# Tuning a minibinder against a bacterial cyclophilin-like fold protein

The target was a bacterial protein with a cyclophilin-like fold.

Target sequence: MPDTVRLSIDYQTFEIALYDNATTRAMCAALPQTIAMTRWGGEYYGSFSTRIAVDSDRRSDFQPGEVALWPAGNAFCIFFGPTPVSTGETPRMASPGVAIGKIAGDIEALHEMDDDIVATLSK

Starting binder sequence: SEEFEEEVKKIVKEESKEFMKYIDELREELKKAGFSDDEIEEILDKIIFNFMEKMRLFLRQVKALQ

Structure prediction before any mutation:
């Protein structure tokens, strides 16, 4: 399993530093993935084209720059700010999900993107 | 307009907060009724997914009216 994967949106490219769990291994085995994503507050989410195995270690609270699997929607999530269900200033997923990794570097461009985007995950 | 879009986003934010409060209350009611944790999670995941899809479609329809 690679240490990082590439996230491309329009002409922006991000590197994701991966955590190591059953979900990240399953996601990497299914790359490349092209995902239509919708903005929900400080989050983008969109369904993977194939079912991604769900690791047993789940949480609802995330940090800006973290990416995750939302099992309810088989969805890839990108967090960059508080979501409508956040209890404070940090991102919160609508139901418990699996942390995949964290974007390395600056994420400010995510705040300025459209309500609907198309993201590509690749090795 | 930009002002209209901001008002719609405020509405979605408030509806989402109220919805998740309802979800927390429902979780407790299902526990009291004797449902297992697995049954509760399955029920709630379906309800939450459907709410998120309704909000997404609502936002797309509002945007199309502009």
């Amino acid at each position: 399993m690679p240490d990082t994967v590439r996230l491309s949106i329009d002409y922006q490219t991000f590197e994701i530093a991966l955590y190591d769990n059953a979900t990240t291994r399953a996601m990497c085995a299914a790359l490349p993935q092209t995902i239509a994503m919708t903005r929900w507050g400080g989050e983008y989410y969109g369904s993977f084209s194939t079912r991604i195995a769900v690791d047993s270690d789940r949480r609802s609270d995330f940090q800006p720059g973290e990416v995750a699997l939302w099992p309810a929607g088989n969805a890839f999530c990108i967090f960059f700010g508080p979501t409508p269900v956040s209890t404070g200033e940090t991102p919160r997923m609508a139901s418990p999900g699996v942390a995949i990794g964290k974007i390395a570097g600056d994420i400010e461009a995510l705040h300025e993107m459209d309500d609907d985007i198309v993201a590509t995950l690749s090795k | 307009s930009e002002e209209f879009e901001e008002e719609v986003k405020k509405i979605v934010k408030e509806e989402s907060k109220e919805f998740m409060k309802y979800i927390d209350e429902l979780r407790e009611e299902l526990k009291k009724a004797g449902f297992s944790d697995d049954e509760i999670e399955e029920i709630l995941d379906k309800i939450i997914f459907n709410f998120m899809e309704k909000m997404r479609l609502f936002l797309r329809q509002v945007k199309a009216l502009q």

Every structure and binding outcome here came from a model's assessment of the interface, not from measurement.

## 1. S16A+F49M

In the binder's first helix, Ser16 rested against the target's Pro84. In its second helix, Phe49 packed against the target's Trp70, Ala72 and Gly73. Checked in silico, S16A+F49M looked like a large downgrade in predicted binding.

The candidate could not be placed reliably on the target. Flexible methionine may have been a poor replacement for a flat ring, but the pair alone could not show which substitution was responsible.

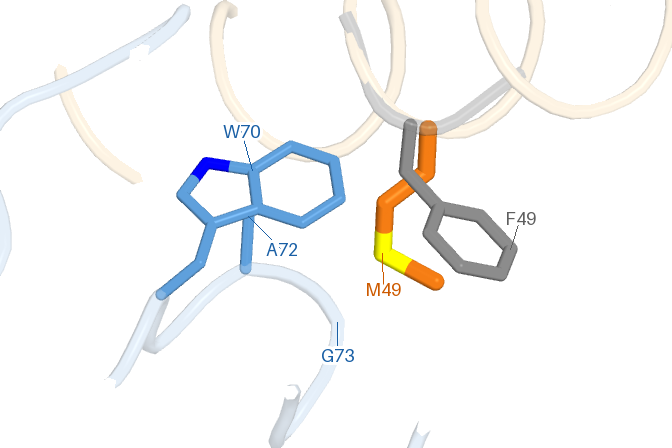
F49M overlaid on the parent's pose, with the old side chain in gray, the new one in orange and the target's Trp70, Ala72 and Gly73 in blue. Here and below, any dashes link polar atoms that lie close in one sampled model; only those that persist from model to model count as bonds in the text.

## 2. E53F

The binder's Glu53, in the second helix, had no consistent contact with the target. The predicted verdict on E53F was that binding worsened.

No dependable binding arrangement emerged. With no established contact to lose, the interface offered little explanation, and the starting design remained the parent sequence.

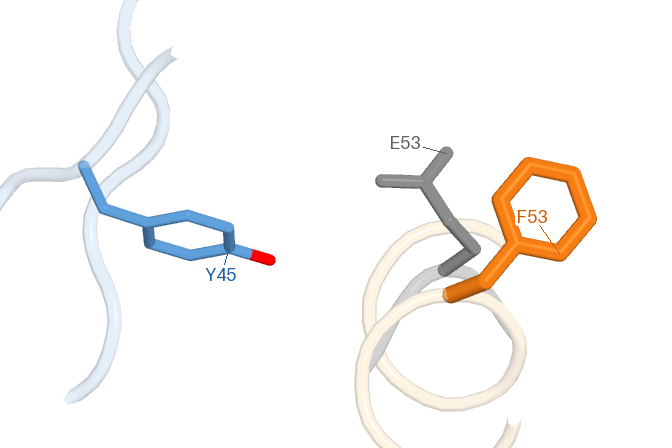
E53F shown with the target's Tyr45.

## 3. S16A+K17F

These substitutions changed neighbors in the binder's first helix: Ser16, which lay against the target's Pro84, and Lys17, which only grazed it. Adding S16A+K17F was expected to make binding much weaker.

The candidate's position on the target was uncertain. A rigid, nonpolar ring may have fitted poorly beside the Pro84 loop, although S16A, present in both paired candidates so far, could not yet be ruled out.

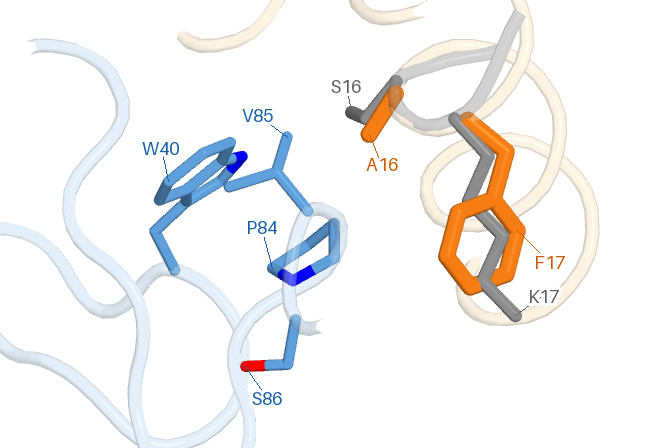
S16A+K17F overlaid on the parent's pose, beside the target's Trp40, Pro84, Val85 and Ser86.

## 4. S16A

On its own, S16A removed just a hydroxyl group from the binder residue touching the target's Pro84. The predicted change in binding was a large increase.

Ala16 kept that contact. Alanine favors helices and has no polar side-chain group to bury against a proline ring, either of which could explain the gain. The result also pointed to F49M and K17F as the likely liabilities in candidates 1 and 3. The S16A design became the parent sequence.

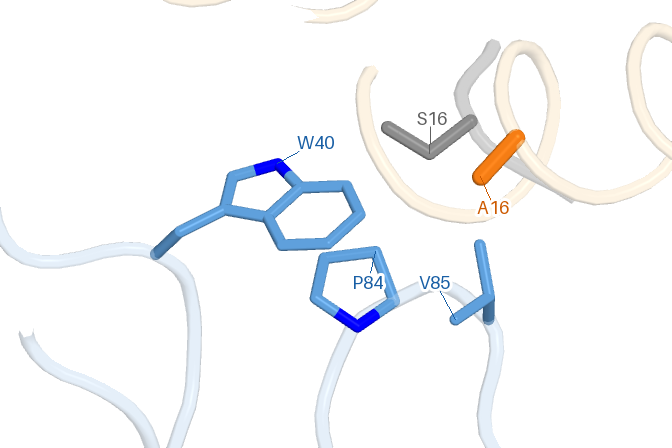
S16A with the target's Trp40, Pro84 and Val85.

## 5. A16I

A16I put a larger, branched side chain where the binder's Ala16 met the target's Pro84. Were the binder to take it on, the predicted result would be a severe loss of binding.

The model found no convincing placement. The helix probably sat too close to the target's loop to accommodate isoleucine, so being nonpolar was not enough.

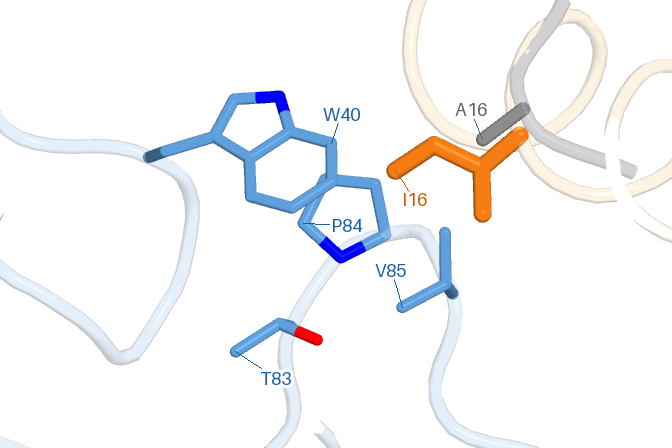
A16I overlaid on the parent's pose, near the target's Trp40, Thr83, Pro84 and Val85.

## 6. A16I+M20L

The binder's Ala16 and Met20, one helical turn apart, touched the target's Pro84 and Val85, respectively. According to the model, A16I+M20L moved binding sharply downward from the parent sequence.

The complex again lacked a trustworthy arrangement. A16I had been enough to cause this alone, so the candidate showed only that Leu20 did not rescue it.

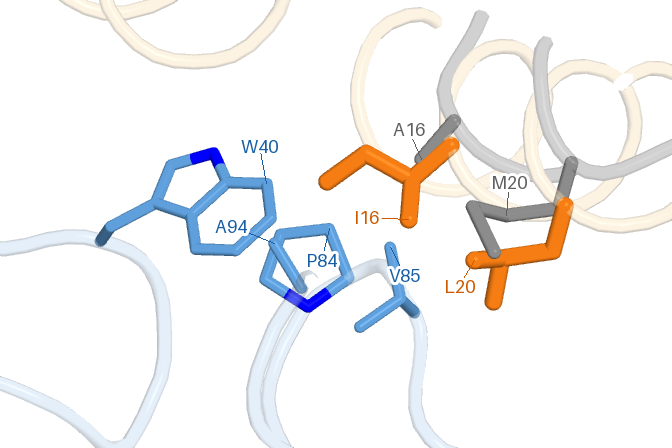
A16I+M20L overlaid on the parent's pose, with the target's Trp40, Pro84, Val85 and Ala94.

## 7. A16Y+R56Y

Tyrosines replaced the binder's Ala16, which touched the target's Pro84, and Arg56, which lay against Thr38 on a target strand. Evaluated computationally, A16Y+R56Y appeared to be a major step down in binding.

The binder shifted. Its Tyr16 packed against the target's Val85 and Ala94 and hydrogen-bonded to the Ala94 backbone, while its Tyr56 met the target's Trp40. Binder Lys13 gained a hydrogen bond to the target's Ser86 backbone, and binder Lys63 a salt bridge to target Asp115.

However, the binder's Val12 and Met20 lost the target's Pro84 and Val85, and its Asp45 lost a hydrogen bond to target Ser95. The rings may have made room for themselves at the expense of the original fit, though their separate effects were unknown.

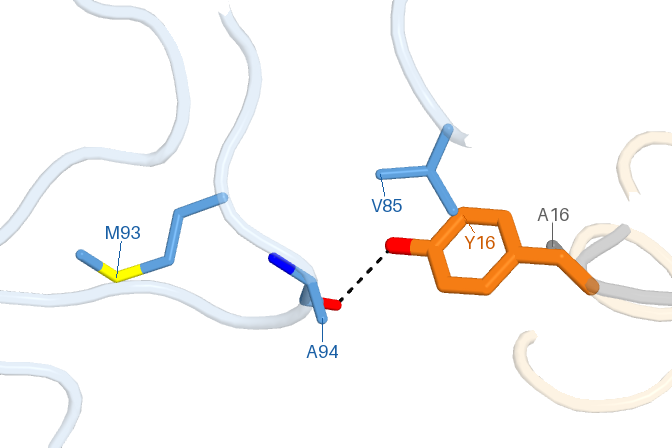
A16Y near the target's Val85, Met93 and Ala94, with the parent binder overlaid on the new pose.

## 8. F49A

F49A removed the binder ring that covered the target's Trp70, Ala72 and Gly73. In the prediction, binding was judged to have worsened greatly.

No reliable complex was obtained. A methyl group presumably could not span a patch formed by a tryptophan and two very small loop residues.

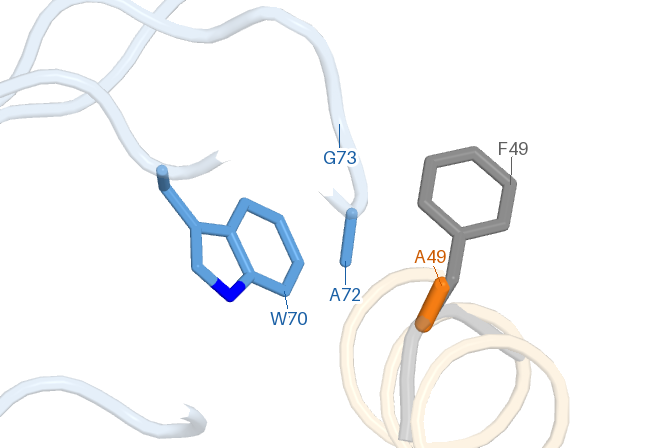
F49A overlaid on the parent's pose, facing the target's Trp70, Ala72 and Gly73.

## 9. D45N+I48Y

In the binder's second helix, Asp45 touched the target's Ala72 and hydrogen-bonded to its Ser95, while Ile48 packed against the target's Ala94 and Ser95. Introducing D45N+I48Y was predicted to weaken binding considerably.

Asn45 retained the Ala72 contact but not the hydrogen bond, and Tyr48 reached the same two residues as isoleucine had. Losing the charged hydrogen-bond acceptor could have mattered, as could crowding by the tyrosine.

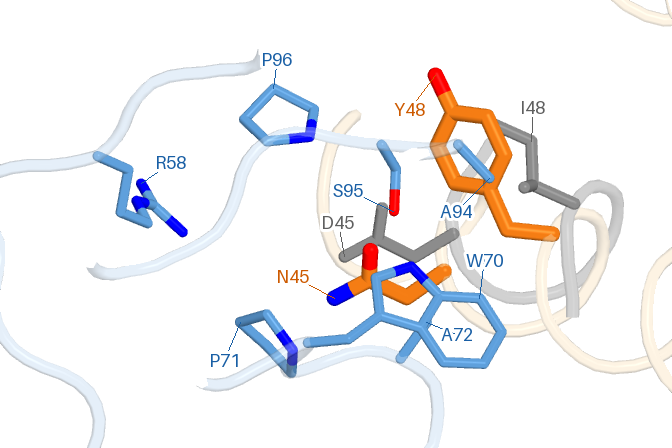
D45N+I48Y among the target's Arg58, Trp70, Ala72, Ala94 and Ser95.

## 10. M52V

The binder's Met52 reached three aromatic residues on the target's strands, Trp40, Tyr45 and Trp70, as well as Ala94. For M52V, the computed change in binding was a large decrease.

The candidate had no well-defined position on the target. Methionine's long, flexible chain and polarizable sulfur suit aromatic surroundings, and the shorter valine probably filled this space less well.

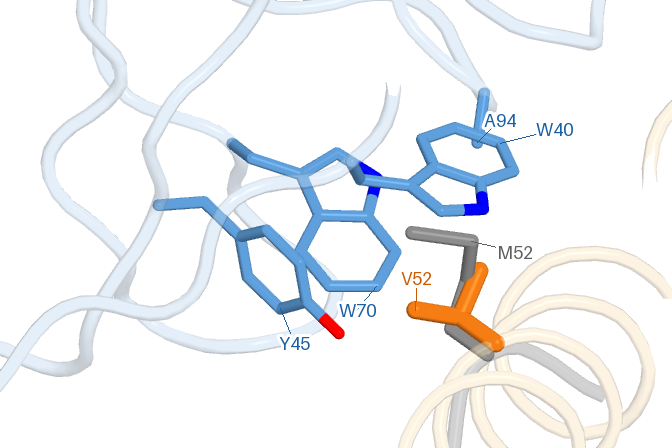
M52V overlaid on the parent's pose, with the target's Trp40, Tyr45, Trp70 and Ala94.

## 11. D45F+I48R

This pair replaced the binder's Asp45, which contacted the target's Ala72 and Ser95, and Ile48, which lay against target Ala94 and Ser95. If the binder adopted D45F+I48R, a heavy loss of binding would be expected.

The model could not settle on a placement. Phenylalanine could not reproduce the Ser95 hydrogen bond, and arginine brought length and charge to a packing position. Either might have been enough.

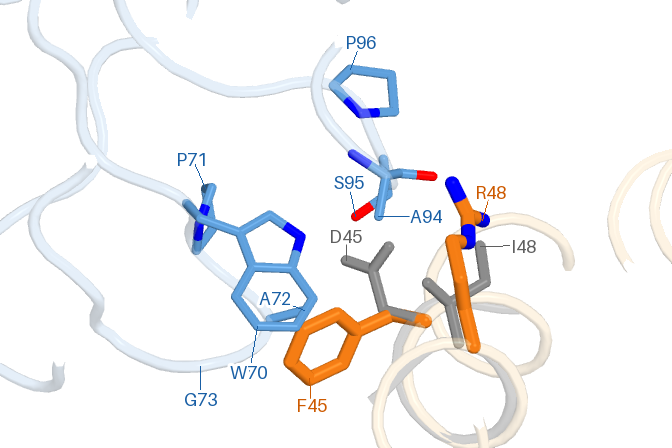
D45F+I48R overlaid on the parent's pose, near the target's Trp70, Ala72, Ala94 and Ser95.

## 12. F49I

F49I exchanged the binder ring lying on the target's Trp70, Ala72 and Gly73 for a branched aliphatic group. Relative to the parent sequence, modelled binding fell steeply.

Its position on the target was unresolved. Together with the methionine and alanine candidates, this suggested that the patch needed a broad, flat side chain and not merely a hydrophobic one.

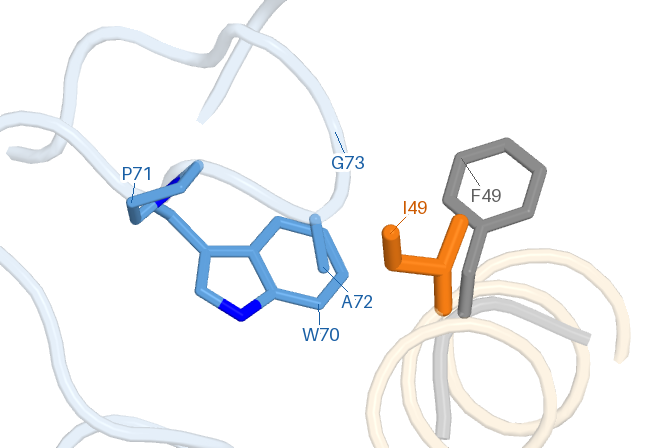
F49I overlaid on the parent's pose, beside the target's Trp70, Pro71, Ala72 and Gly73.

## 13. K17Q

In the parent sequence, the binder's Lys17 made no lasting contact with the target. Tested in silico, K17Q looked like an upgrade in predicted binding.

Gln17 hydrogen-bonded to the backbone of the target's Pro84 and Ser86, and farther away the binder's Lys63 gained a salt bridge with target Asp115. Glutamine's amide can both donate and accept hydrogen bonds, which probably suited the exposed loop backbone in a way the phenylalanine of candidate 3 could not. K17Q joined S16A in the parent sequence.

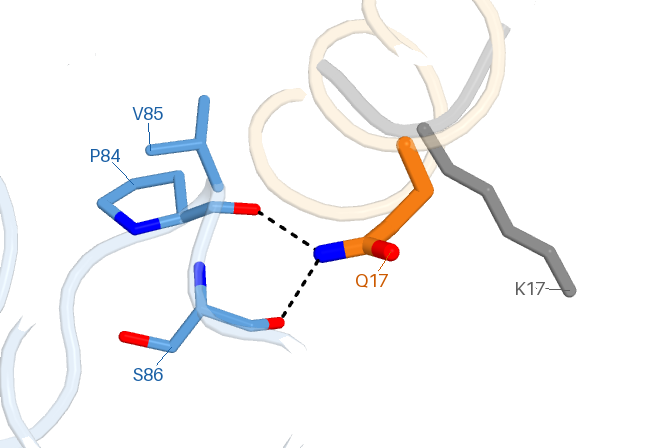
K17Q with the target's Pro84, Val85 and Ser86.

## 14. F49M+K63E

The binder's Phe49 packed against the target's Trp70, Ala72 and Gly73, and its Lys63, near the end of the second helix, paired with target Asp115. The computed verdict on F49M+K63E was much poorer binding.

No credible arrangement was found. Glu63 would be expected to repel Asp115, but F49M was already suspect, so the cost of the charge reversal could not be isolated.

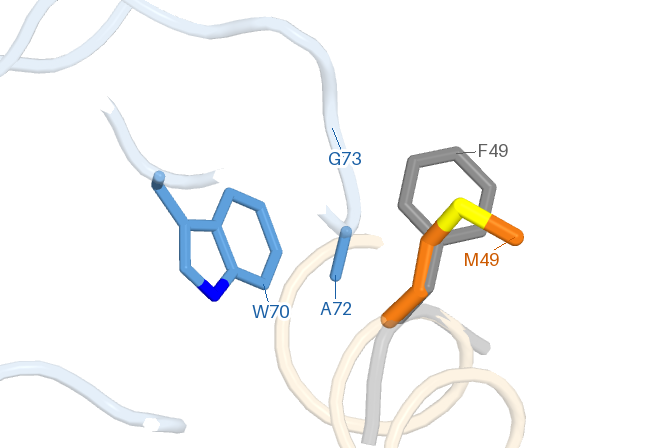
F49M overlaid on the parent's pose, against the target's Trp70, Ala72 and Gly73.

## 15. E41Q+I48T

Early in the binder's second helix, Glu41 only brushed the target's Pro96, while Ile48 sat against target Ala94 and Ser95. Adding E41Q+I48T was expected to make binding tighter.

Gln41 packed against the target's Arg58 and hydrogen-bonded to it. Thr48 kept both of isoleucine's contacts, and the binder's Ala16 also came to touch target Val85. The new Arg58 contact may have helped, or the smaller, more polar threonine may have let the binder sit closer. Neither substitution was tried alone, and both entered the parent sequence.

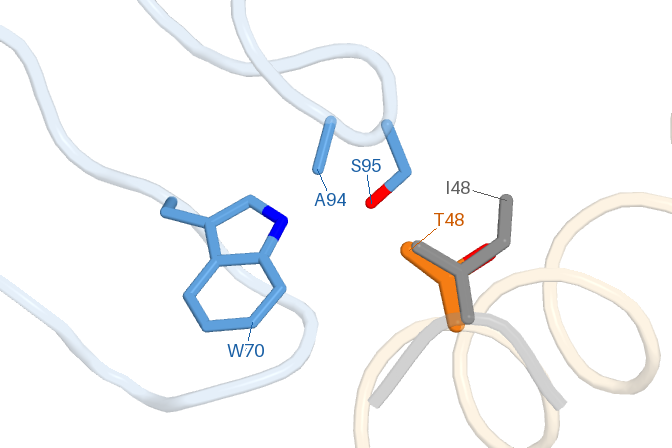
I48T with the target's Trp70, Ala94 and Ser95.

## 16. Q41L

Q41L replaced the binder amide that hydrogen-bonded to and packed against the target's Arg58. The predicted change in binding was essentially none.

Leu41 packed against the target's Arg58 and Pro96 without the hydrogen bond, and the binder's Arg60 lost its salt bridge to target Asp116. Extra nonpolar contact may have offset these losses, suggesting that the bond from position 41 was dispensable. The parent sequence kept Gln41.

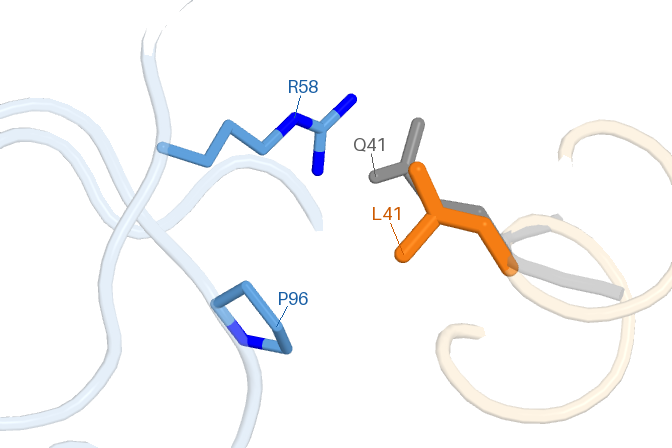
Q41L beside the target's Arg58 and Pro96.

## 17. A33L+M52V

The binder's Ala33, in the first helix, had no regular target contact, whereas its Met52 touched the target's Trp40, Tyr45, Trp70 and Ala94. Were the binder to carry A33L+M52V, the predicted result would be a loss of binding.

Leu33 made no steady contact either. Val52 kept the three aromatic partners but no longer reached Ala94. The binder's Glu53 gained a hydrogen bond to target Tyr45, and its Arg56 packed against that ring. Meanwhile, its Ala16 and Phe51 lost target Trp40, and its Gln41 lost the hydrogen bond to target Arg58. As in candidate 10, valine probably underfilled the site, though Leu33's contribution was unknown. The parent sequence stayed unchanged.

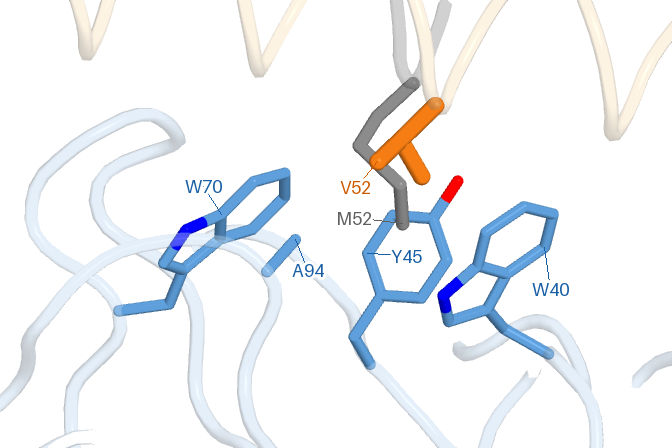
M52V among the target's Trp40, Tyr45, Trp70 and Ala94.

## The final design and what the predictions favor

The best design was candidate 15, which carried S16A+K17Q+E41Q+I48T. It had a confidently modelled interface and was predicted to bind far better than the starting design.

Final binder sequence: SEEFEEEVKKIVKEEAQEFMKYIDELREELKKAGFSDDEIQEILDKITFNFMEKMRLFLRQVKALQ

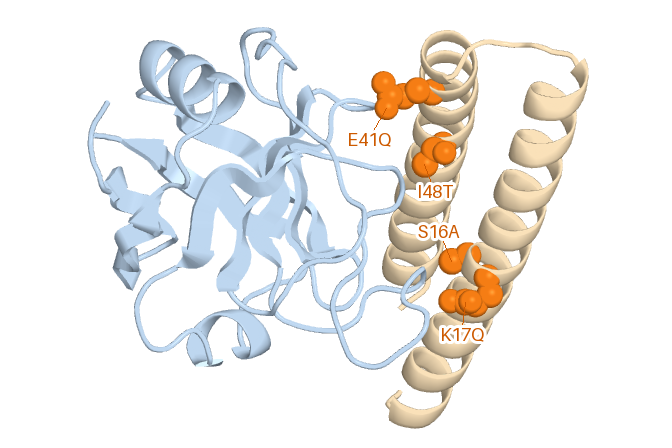
The final complex, with the target in pale blue, the binder in pale orange and the side chains that differ from the start as orange spheres.

The predictions favored a nonpolar core on the target's aromatic strand residues, with a flat phenylalanine at binder position 49 over Trp70, Ala72 and Gly73, and a long methionine at 52 among Trp40, Tyr45 and Trp70. The binder's Val12, Phe51, Met55 and Leu59 also packed around target Trp40, but were never varied.

Along the target's loop from Pro84 to Ser86, the predictions favored a small alanine at binder position 16 and a hydrogen-bonding glutamine at 17, with Met20 resting on target Val85. Near the target's Ala94 and Ser95, compact threonine was accommodated at binder position 48, while glutamine and leucine served about equally at 41.

Charged pairs bordered the modelled core. The binder's Asp45 engaged the target's Arg58 and Ser95, and its Arg60 and Lys63 paired with target Asp116 and Asp115. None of these binder residues was changed alone, so their individual value remained uncertain.

The predictions argued against bulk at binder position 16, phenylalanine at 17 or 53, an aliphatic replacement at 49 and a shorter side chain at 52. More tentatively, because the evidence came from paired substitutions, they also disfavored large residues at 48, giving up Asp45 and reversing the charge at 63.